# Side-chain choices in a minibinder against osmotically inducible lipoprotein E

The target was osmotically inducible lipoprotein E from Gammaproteobacteria, or possibly one domain of it.

Target sequence: MIVPKTSLYSLWVKDVKKGMSRAQVAQIAGKPSSEVSMIHARGTCQTYILGQRDGKAETYFVALDDTGHVINSGYQTCAEYDTDPQAAK

Starting minibinder, 94 residues: SARDRAFNRAFAEAGLLNRLADVLIRFKALYKKTGDPRYRKLALRGVRIYDRIQQGSASISEVRSLLRDLRRNASGSLRDKVDEIIRIQERILN

Predicted structure:
């Protein structure tokens, strides 16, 4: 499936790097689908929907600190990223 | 506007989105090879406008401006690819 449902932003999301501002991220990844406050860390987490695979959205997260700068990003959901570090068993 | 929406549909129906995507991928490759931020800026601007065309929300003027700037920054076969997009796009407008 050569991406009728995946945006061209999917070619660029890996260029999001730690320390980038919200504006710099938007230039690379466009407008996030959502941005929510994190439960288990300070700051917010943006979700970018890159397309669909097997009926499921393919997502990329960008976590920002309370000054609006990237602290982490990757191919998972904000819920998957924003986990309780004390829940490791 | 209705004129812009009709243009977006015609652009897509003429296969120009596929041609534009190929051009933008090649501009990304130029950026990775040269480190020149002008290629990165153009490629990302192009991705935003590509997305707006798919949504039917790009203006005629922003598409024409993008294509002009891509042509100015392309050479060889890449410029030929951009010129072909421009040629077809101008027939849509006429």
């Amino acid at each position: 499936m050569i991406v009728p449902k995946t945006s061209l932003y999917s070619l660029w999301v890996k260029d999001v790097k730690k320390g980038m501002s919200r504006a710099q991220v938007a230039q690379i990844a466009g407008k996030p689908s959502s941005e929510v406050s994190m439960i288990h860390a300070r700051g917010t987490c943006q979700t970018y929907i890159l397309g669909q695979r097997d009926g499921k959205a393919e997502t990329y997260f960008v976590a920002l600190d309370d000054t609006g700068h990237v602290i982490n990003s990757g191919y998972q959901t904000c819920a998957e990223y924003d986990t309780d570090p004390q829940a490791a068993k | 506007s209705a004129r812009d929406r009709a243009f977006n549909r015609a652009f897509a129906e003429a296969g120009l989105l596929n041609r534009l995507a190929d051009v933008l991928i090649r501009f990304k490759a130029l950026y990775k090879k040269t480190g020149d931020p002008r290629y990165r800026k153009l490629a990302l601007r192009g991705v935003r406008i590509y997305d707006r065309i798919q949504q039917g929300s790009a203006s005629i003027s922003e598409v024409r401006s993008l294509l002009r700037d891509l042509r100015r920054n392309a050479s060889g076969s890449l410029r030929d690819k951009v010129d072909e997009i421009i040629r077809i796009q101008e027939r849509i407008l006429n």

The target site included the helical residues L8, Y9, L11, W12 and D15, and a second helical stretch, Q27 to A29. Strand residues I49 to Q52 and loop residues M1, V3, G30 and K31 completed it.

Nothing here was measured; both structures and binding outcomes were computed. Each mutant was built on the best design so far, the baseline, and compared with it.

## Binder helix 3 and its neighbours

The predicted verdict on I25G plus L44V was reduced binding. Both mutations trimmed hydrophobic side chains, in binder helices 2 and 3 respectively, and glycine also tends to destabilize helices. Neither this mutant nor the starting design could be placed reliably on the target, so contacts offered no explanation.

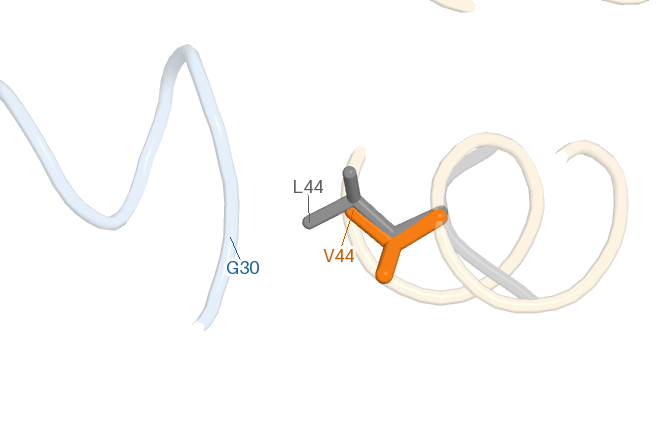
L44V near target G30, with the binders overlaid, the old side chain in gray, the new one in orange and the target in blue. Here and below, any dashes link polar atoms that lie close in one sampled model; a bond that most other predictions lack is treated as absent in the text.

What R3H with D51L did, basically, was reduce predicted binding. Binder helix 1 lost a positive charge, while helix 3 traded an acid for a hydrophobe. The binding mode remained uncertain, and neither mutation could be blamed separately.

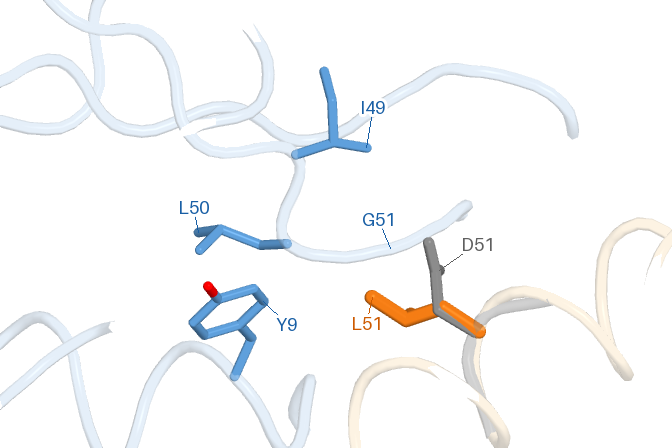
D51L in overlaid binders, beside target Y9, I49, L50 and G51.

After A21Y and R48H, the binder showed a loss in computed affinity relative to the baseline. A small side chain in helix 2 became a bulky ring, and a long cation in helix 3 became shorter and mostly neutral. Crowding or lost reach was conceivable, but there was no dependable complex to check.

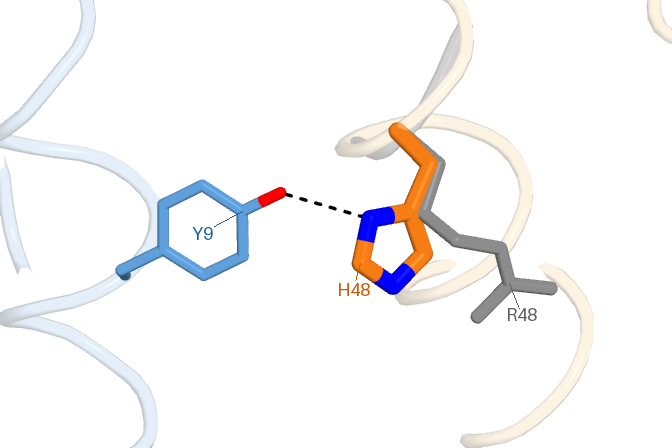
R48H in overlaid binders, beside target Y9.

Introducing Y31Q and L44Y into the binder decreased its predicted affinity. Helix 2 exchanged an aromatic ring for a polar amide, and helix 3 gained a ring in place of leucine. The placement was again too uncertain to show why this hurt.

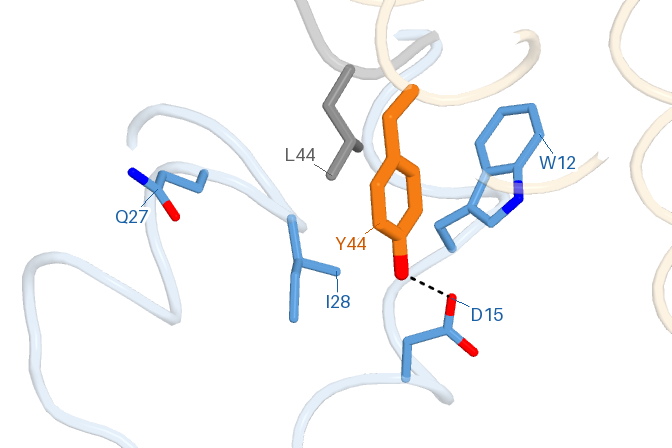
L44Y with target W12, D15, Q27 and I28.

With R40A and A43V, modelled binding weakened. These mutations removed a charge from binder helix 3 and added a β-branched residue about a turn away. Valine suits helices less well than alanine, though without a trustworthy pose that was only a possible cause.

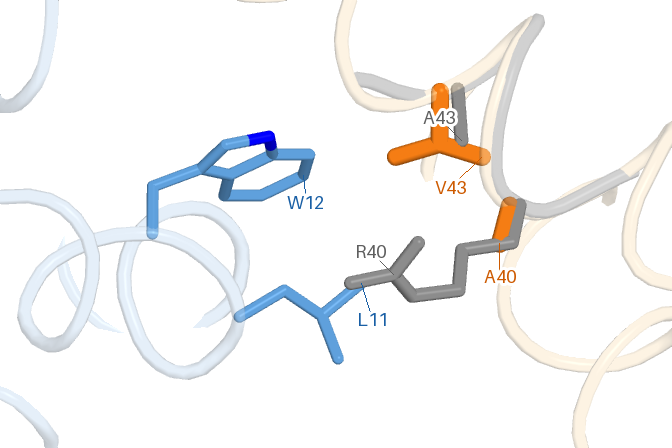
R40A and A43V in overlaid binders, near target L11 and W12.

L24M and V47M in the binder were expected to lower affinity. Both kept their positions, in helices 2 and 3, hydrophobic but replaced branched side chains with flexible ones. No reliable contacts emerged, and the starting design remained the baseline.

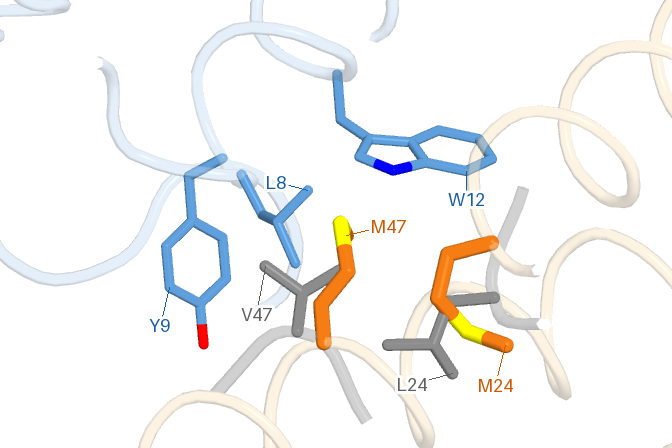
V47M and L24M with target L8, Y9 and W12.

## Around the target's strand and D15

The computed verdict on Y31M plus D51L was improved binding. The binder now had a well-defined pose, in which L51 on helix 3 rested against target Y9 and L50. Leucine plausibly suited this hydrophobic patch better than aspartate, whose charge is costly to bury. Binder M31, on helix 2, made no consistent contact with the target.

Still, D51L had fared worse alongside R3H, so the leucine could not simply take the credit. Both mutations were carried into the new baseline.

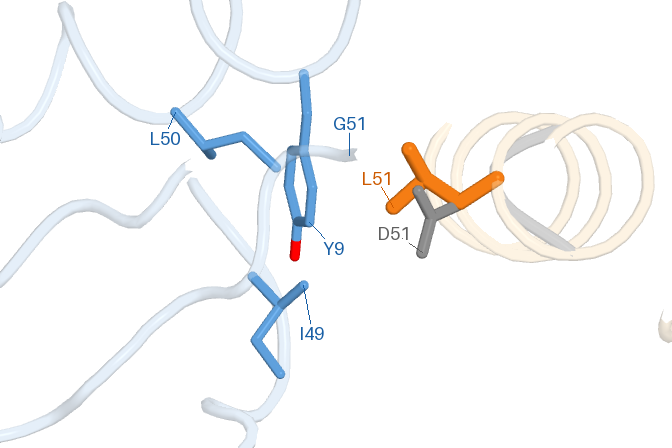
D51L in overlaid binders, with target Y9 and strand residues I49 to G51.

What K28R with L51F did was sharply reduce predicted binding. In the baseline, K28 on binder helix 2 lay against target W12 and formed a salt bridge with target D15, while binder L51 met target Y9 and L50. The mutant kept the charge and the hydrophobicity, yet could no longer be placed reliably. That suggested that size or shape mattered at one or both positions.

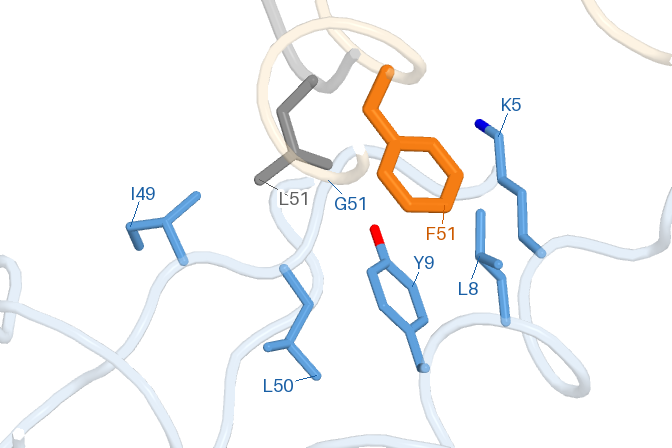
L51F with target K5, L8, Y9 and I49 to G51.

After K28Q and S65R, the binder showed a large loss in predicted affinity. Its pose also became uncertain. Neutral glutamine could not reproduce the salt bridge to target D15, whereas S65 on binder helix 4 had no regular target contact to lose. The missing lysine was the likelier cause, although it was not tested alone.

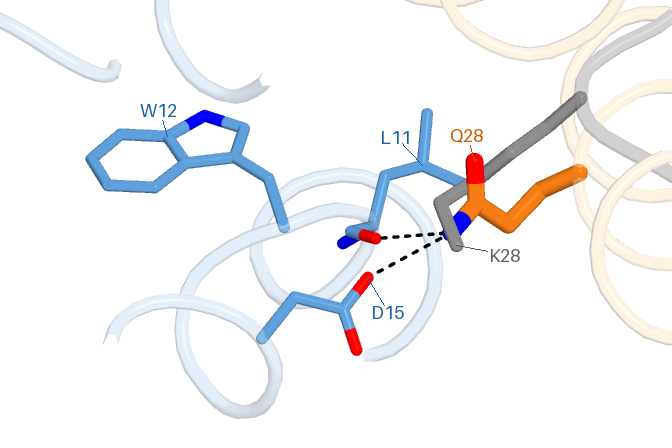
K28Q with target L11, W12 and D15.

## Around target W12 and L8

Introducing R40N and Y50W greatly increased the binder's predicted affinity. Both sat in helix 3. Binder R40 had only grazed target Q27, but N40 hydrogen-bonded to target W12 and to the backbone of Q27 and I28. A short amide can both donate and accept hydrogen bonds, which seemed to suit this cluster of polar groups.

Binder W50 leaned on target L8 as the tyrosine had, now with a larger ring system, while binder L51 lost its contact with target Y9. The new hydrogen bonds were the most visible change, but the gain belonged to the pair, and both mutations joined the baseline.

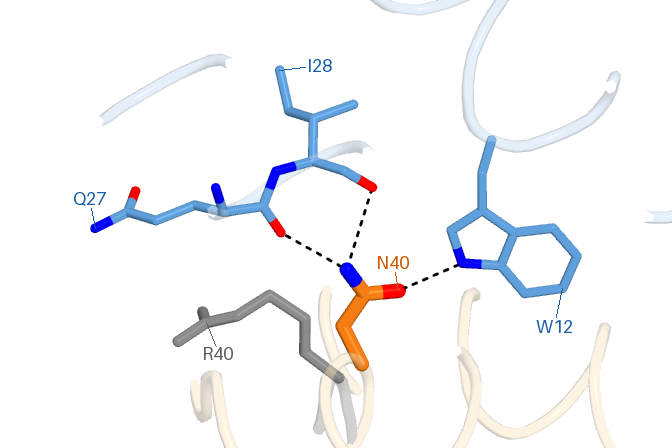
R40N with target W12, Q27 and I28.

With A43G and Q89M, modelled binding weakened severely. The methyl of A43 on binder helix 3 had sat against target W12, which glycine hardly reached. Binder N40 also lost its hydrogen bond to the target I28 backbone. New contacts from binder K28 to target L11 and binder L51 to target Y9 evidently did not compensate. Position 89, in binder helix 5, had no lasting target contact either way, so lost packing or a looser helix at 43 looked more plausible.

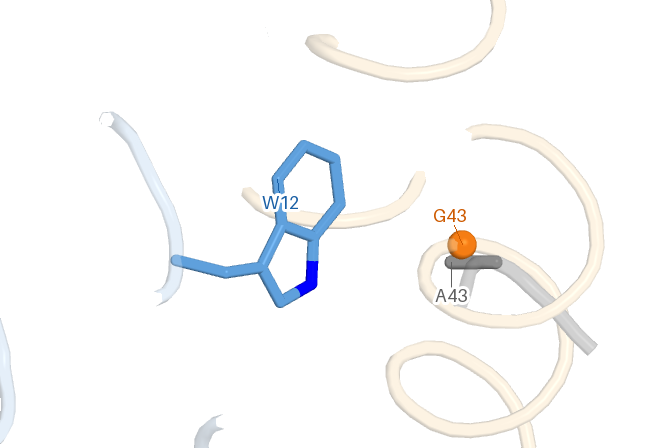
A43G beside target W12.

L24V and N40L in the binder were expected to lower affinity substantially. Leucine is close to asparagine in size, but its side chain cannot hydrogen-bond, and L40 merely brushed target W12, Q27 and I28. Binder V24 fitted more closely against target W12 than L24 had, and binder L44 gained target G30. I read this as extra packing failing to replace specific polar interactions, though the valine may have had its own cost.

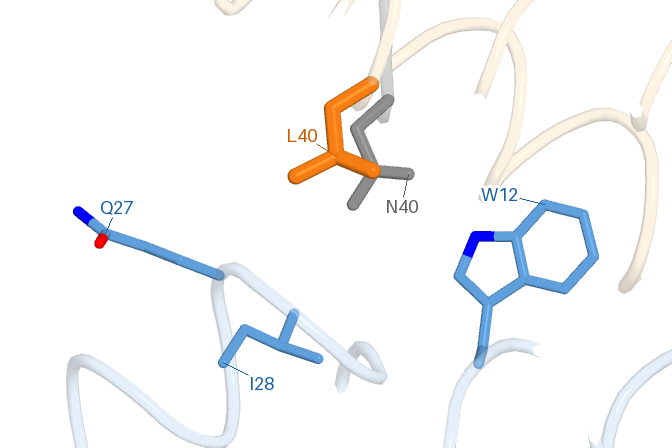
N40L with target W12, Q27 and I28.

The predicted verdict on L24K plus L44V was greatly reduced binding. Binder L44 had nestled among target Y9, W12 and A29, and binder L24 had skimmed target L8 and W12. Valine may have been too short to fill the first space, and lysine may have brought an unwelcome charge to the second. The mutant gave no dependable pose to confirm either idea.

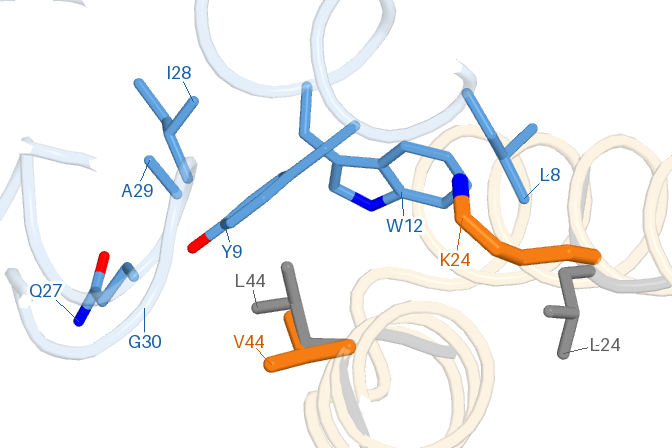
L44V and L24K overlaid on the baseline pose, with target L8, Y9, W12 and Q27 to G30.

What V47A with R48M did was cut computed binding heavily. On binder helix 3, V47 had spanned target L8, Y9 and W12, whereas alanine reached only W12. Binder R48 had hydrogen-bonded to the backbone of target K31, and methionine gave that up to lie against target Y9. Binder L51 picked up target G51, but the thinner hydrophobic coverage, the missing hydrogen bond or both apparently mattered more.

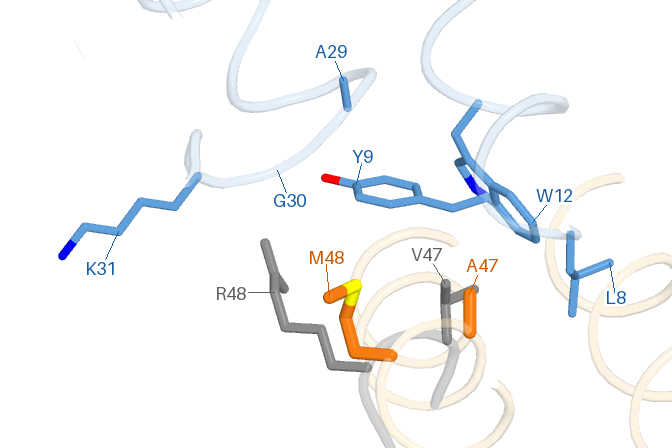
V47A and R48M with target L8, Y9, W12 and A29 to K31.

## The target's N-terminus and the surface near A29

After D22E and G56I, predicted affinity was about level with the baseline, which was kept. D22 on binder helix 2 had touched target M1, and the longer glutamate held no persistent contact. Binder loop position 56 did not engage the target as either glycine or isoleucine. The aspartate's contact therefore seemed to contribute little.

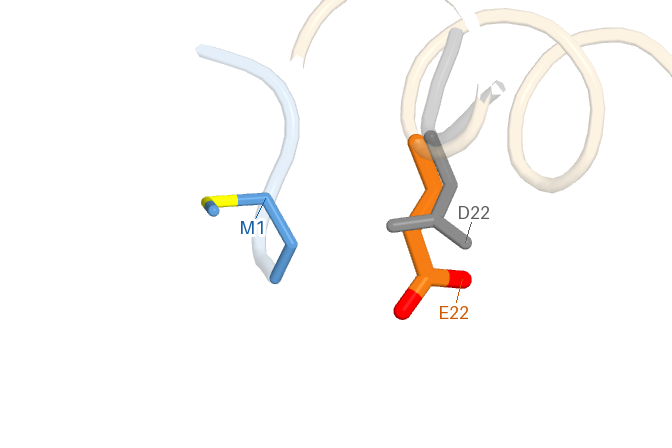
D22E beside target M1.

Introducing I25V and L44F markedly decreased computed affinity. I25 on binder helix 2 had covered target M1, L8 and L11, and valine, one carbon smaller, kept only M1. Binder F44 retained target Y9, W12 and A29 while adding Q27, I28 and G30, and binder L51 gained target G51. A wider footprint was thus no guarantee of a better fit. The ring may have crowded its site, the isoleucine's reach may have been missed, or both.

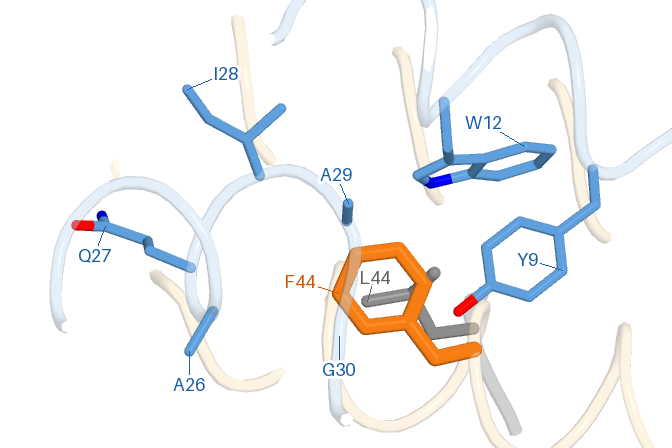
L44F with target Y9, W12 and A26 to G30.

With L44F and L51G, predicted binding weakened greatly. Binder F44 again spread onto target I28 and G30, while glycine at 51 gave up the contact with target L50. Binder N40 lost its hydrogen bond to the target I28 backbone, possibly disturbed by the nearby ring. Contacts gained by binder L24 with target L8 and binder Q55 with target Q52 did not rescue the design. Both F44 mutants also shortened another interface residue, so phenylalanine was suspect without being isolated.

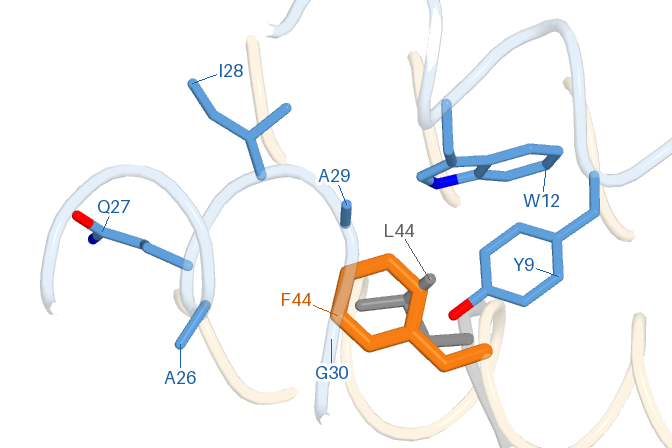
L44F beside target Y9, W12 and the stretch from A26 to G30.

D22E and Q89M in the binder were expected to leave affinity roughly intact. Binder E22 exchanged the contact with target M1 for a glancing one with target I2, and binder M89 again had no steady partner. The baseline stayed. Since Q89M was tolerated here, A43G became the stronger suspect for the earlier loss.

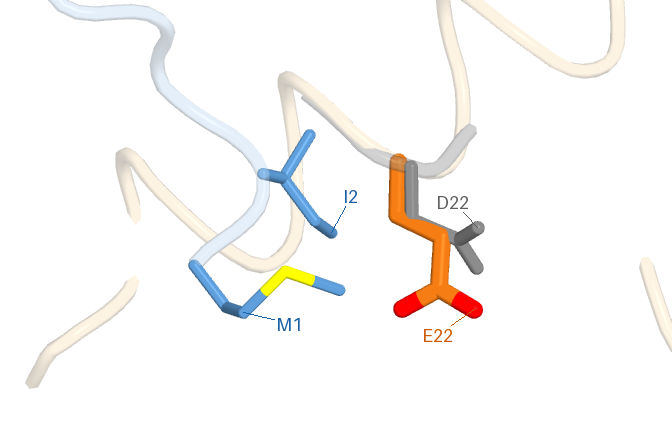
D22E with target M1 and I2.

The predicted verdict on L24I plus R26K was essentially unchanged binding. On binder helix 2, I24 settled against target L8 and W12, which leucine had only skimmed, while position 26 kept its charge and stayed out of regular contact. The closer packing brought no clear benefit, for reasons the contacts did not reveal, and neither mutation was kept.

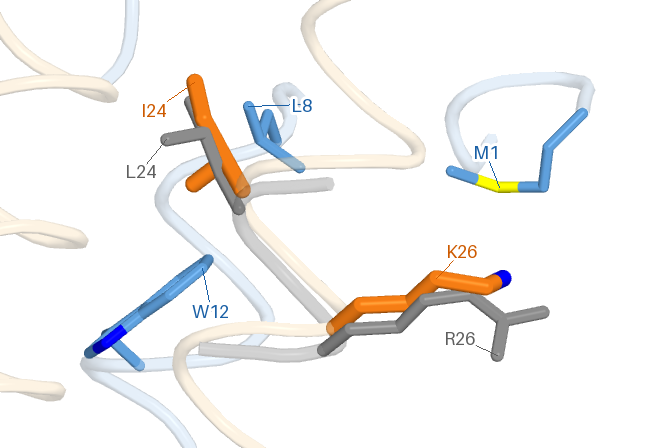
L24I and R26K with target M1, L8 and W12.

## The interface as a whole

The best design overall carried Y31M, R40N, Y50W and D51L. It ranked far above the start in predicted binding, and its interface was modelled with confidence.

Final sequence: SARDRAFNRAFAEAGLLNRLADVLIRFKALMKKTGDPRYNKLALRGVRIWLRIQQGSASISEVRSLLRDLRRNASGSLRDKVDEIIRIQERILN

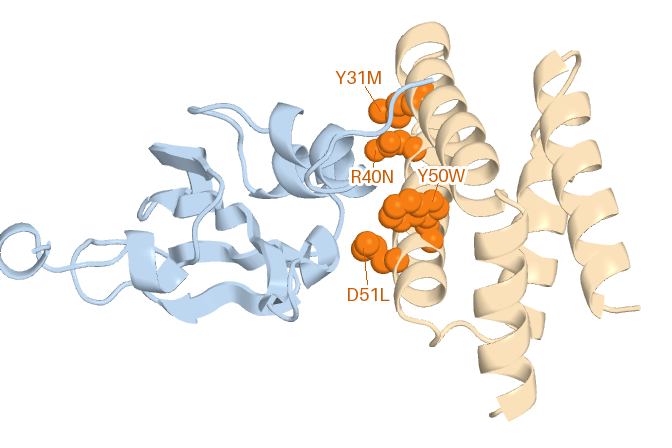
The whole final complex, with the target in pale blue, the binder in pale orange and side chains that differ from the start as orange spheres.

The predictions favored a binder whose helices 2 and 3 fitted hydrophobic side chains closely around target L8, Y9 and W12. On helix 3, that meant a small alanine at 43, leucine at 44 and valine at 47, with an aromatic at 50 against target L8 and leucine at 51 against target L50. On helix 2, A21 met target L8, and I25 reached across target M1, L8 and L11.

Around that patch, they favored specific polar partners: binder K28 for target D15, binder N40 for target W12 and the Q27 and I28 backbone, and binder R48 for the target K31 backbone. Because mutations came in pairs, these individual assignments remained inferences.

Binder positions 22, 26, 56 and 89 tolerated the replacements tried, and 24 accepted isoleucine. The predictions argued against putting glycine in the contact helices, shrinking the hydrophobes at 25, 44 or 47, placing aromatic rings at 21, 44 or 51, and replacing the polar side chains K28, N40 or R48, even where a mutant touched more of the target.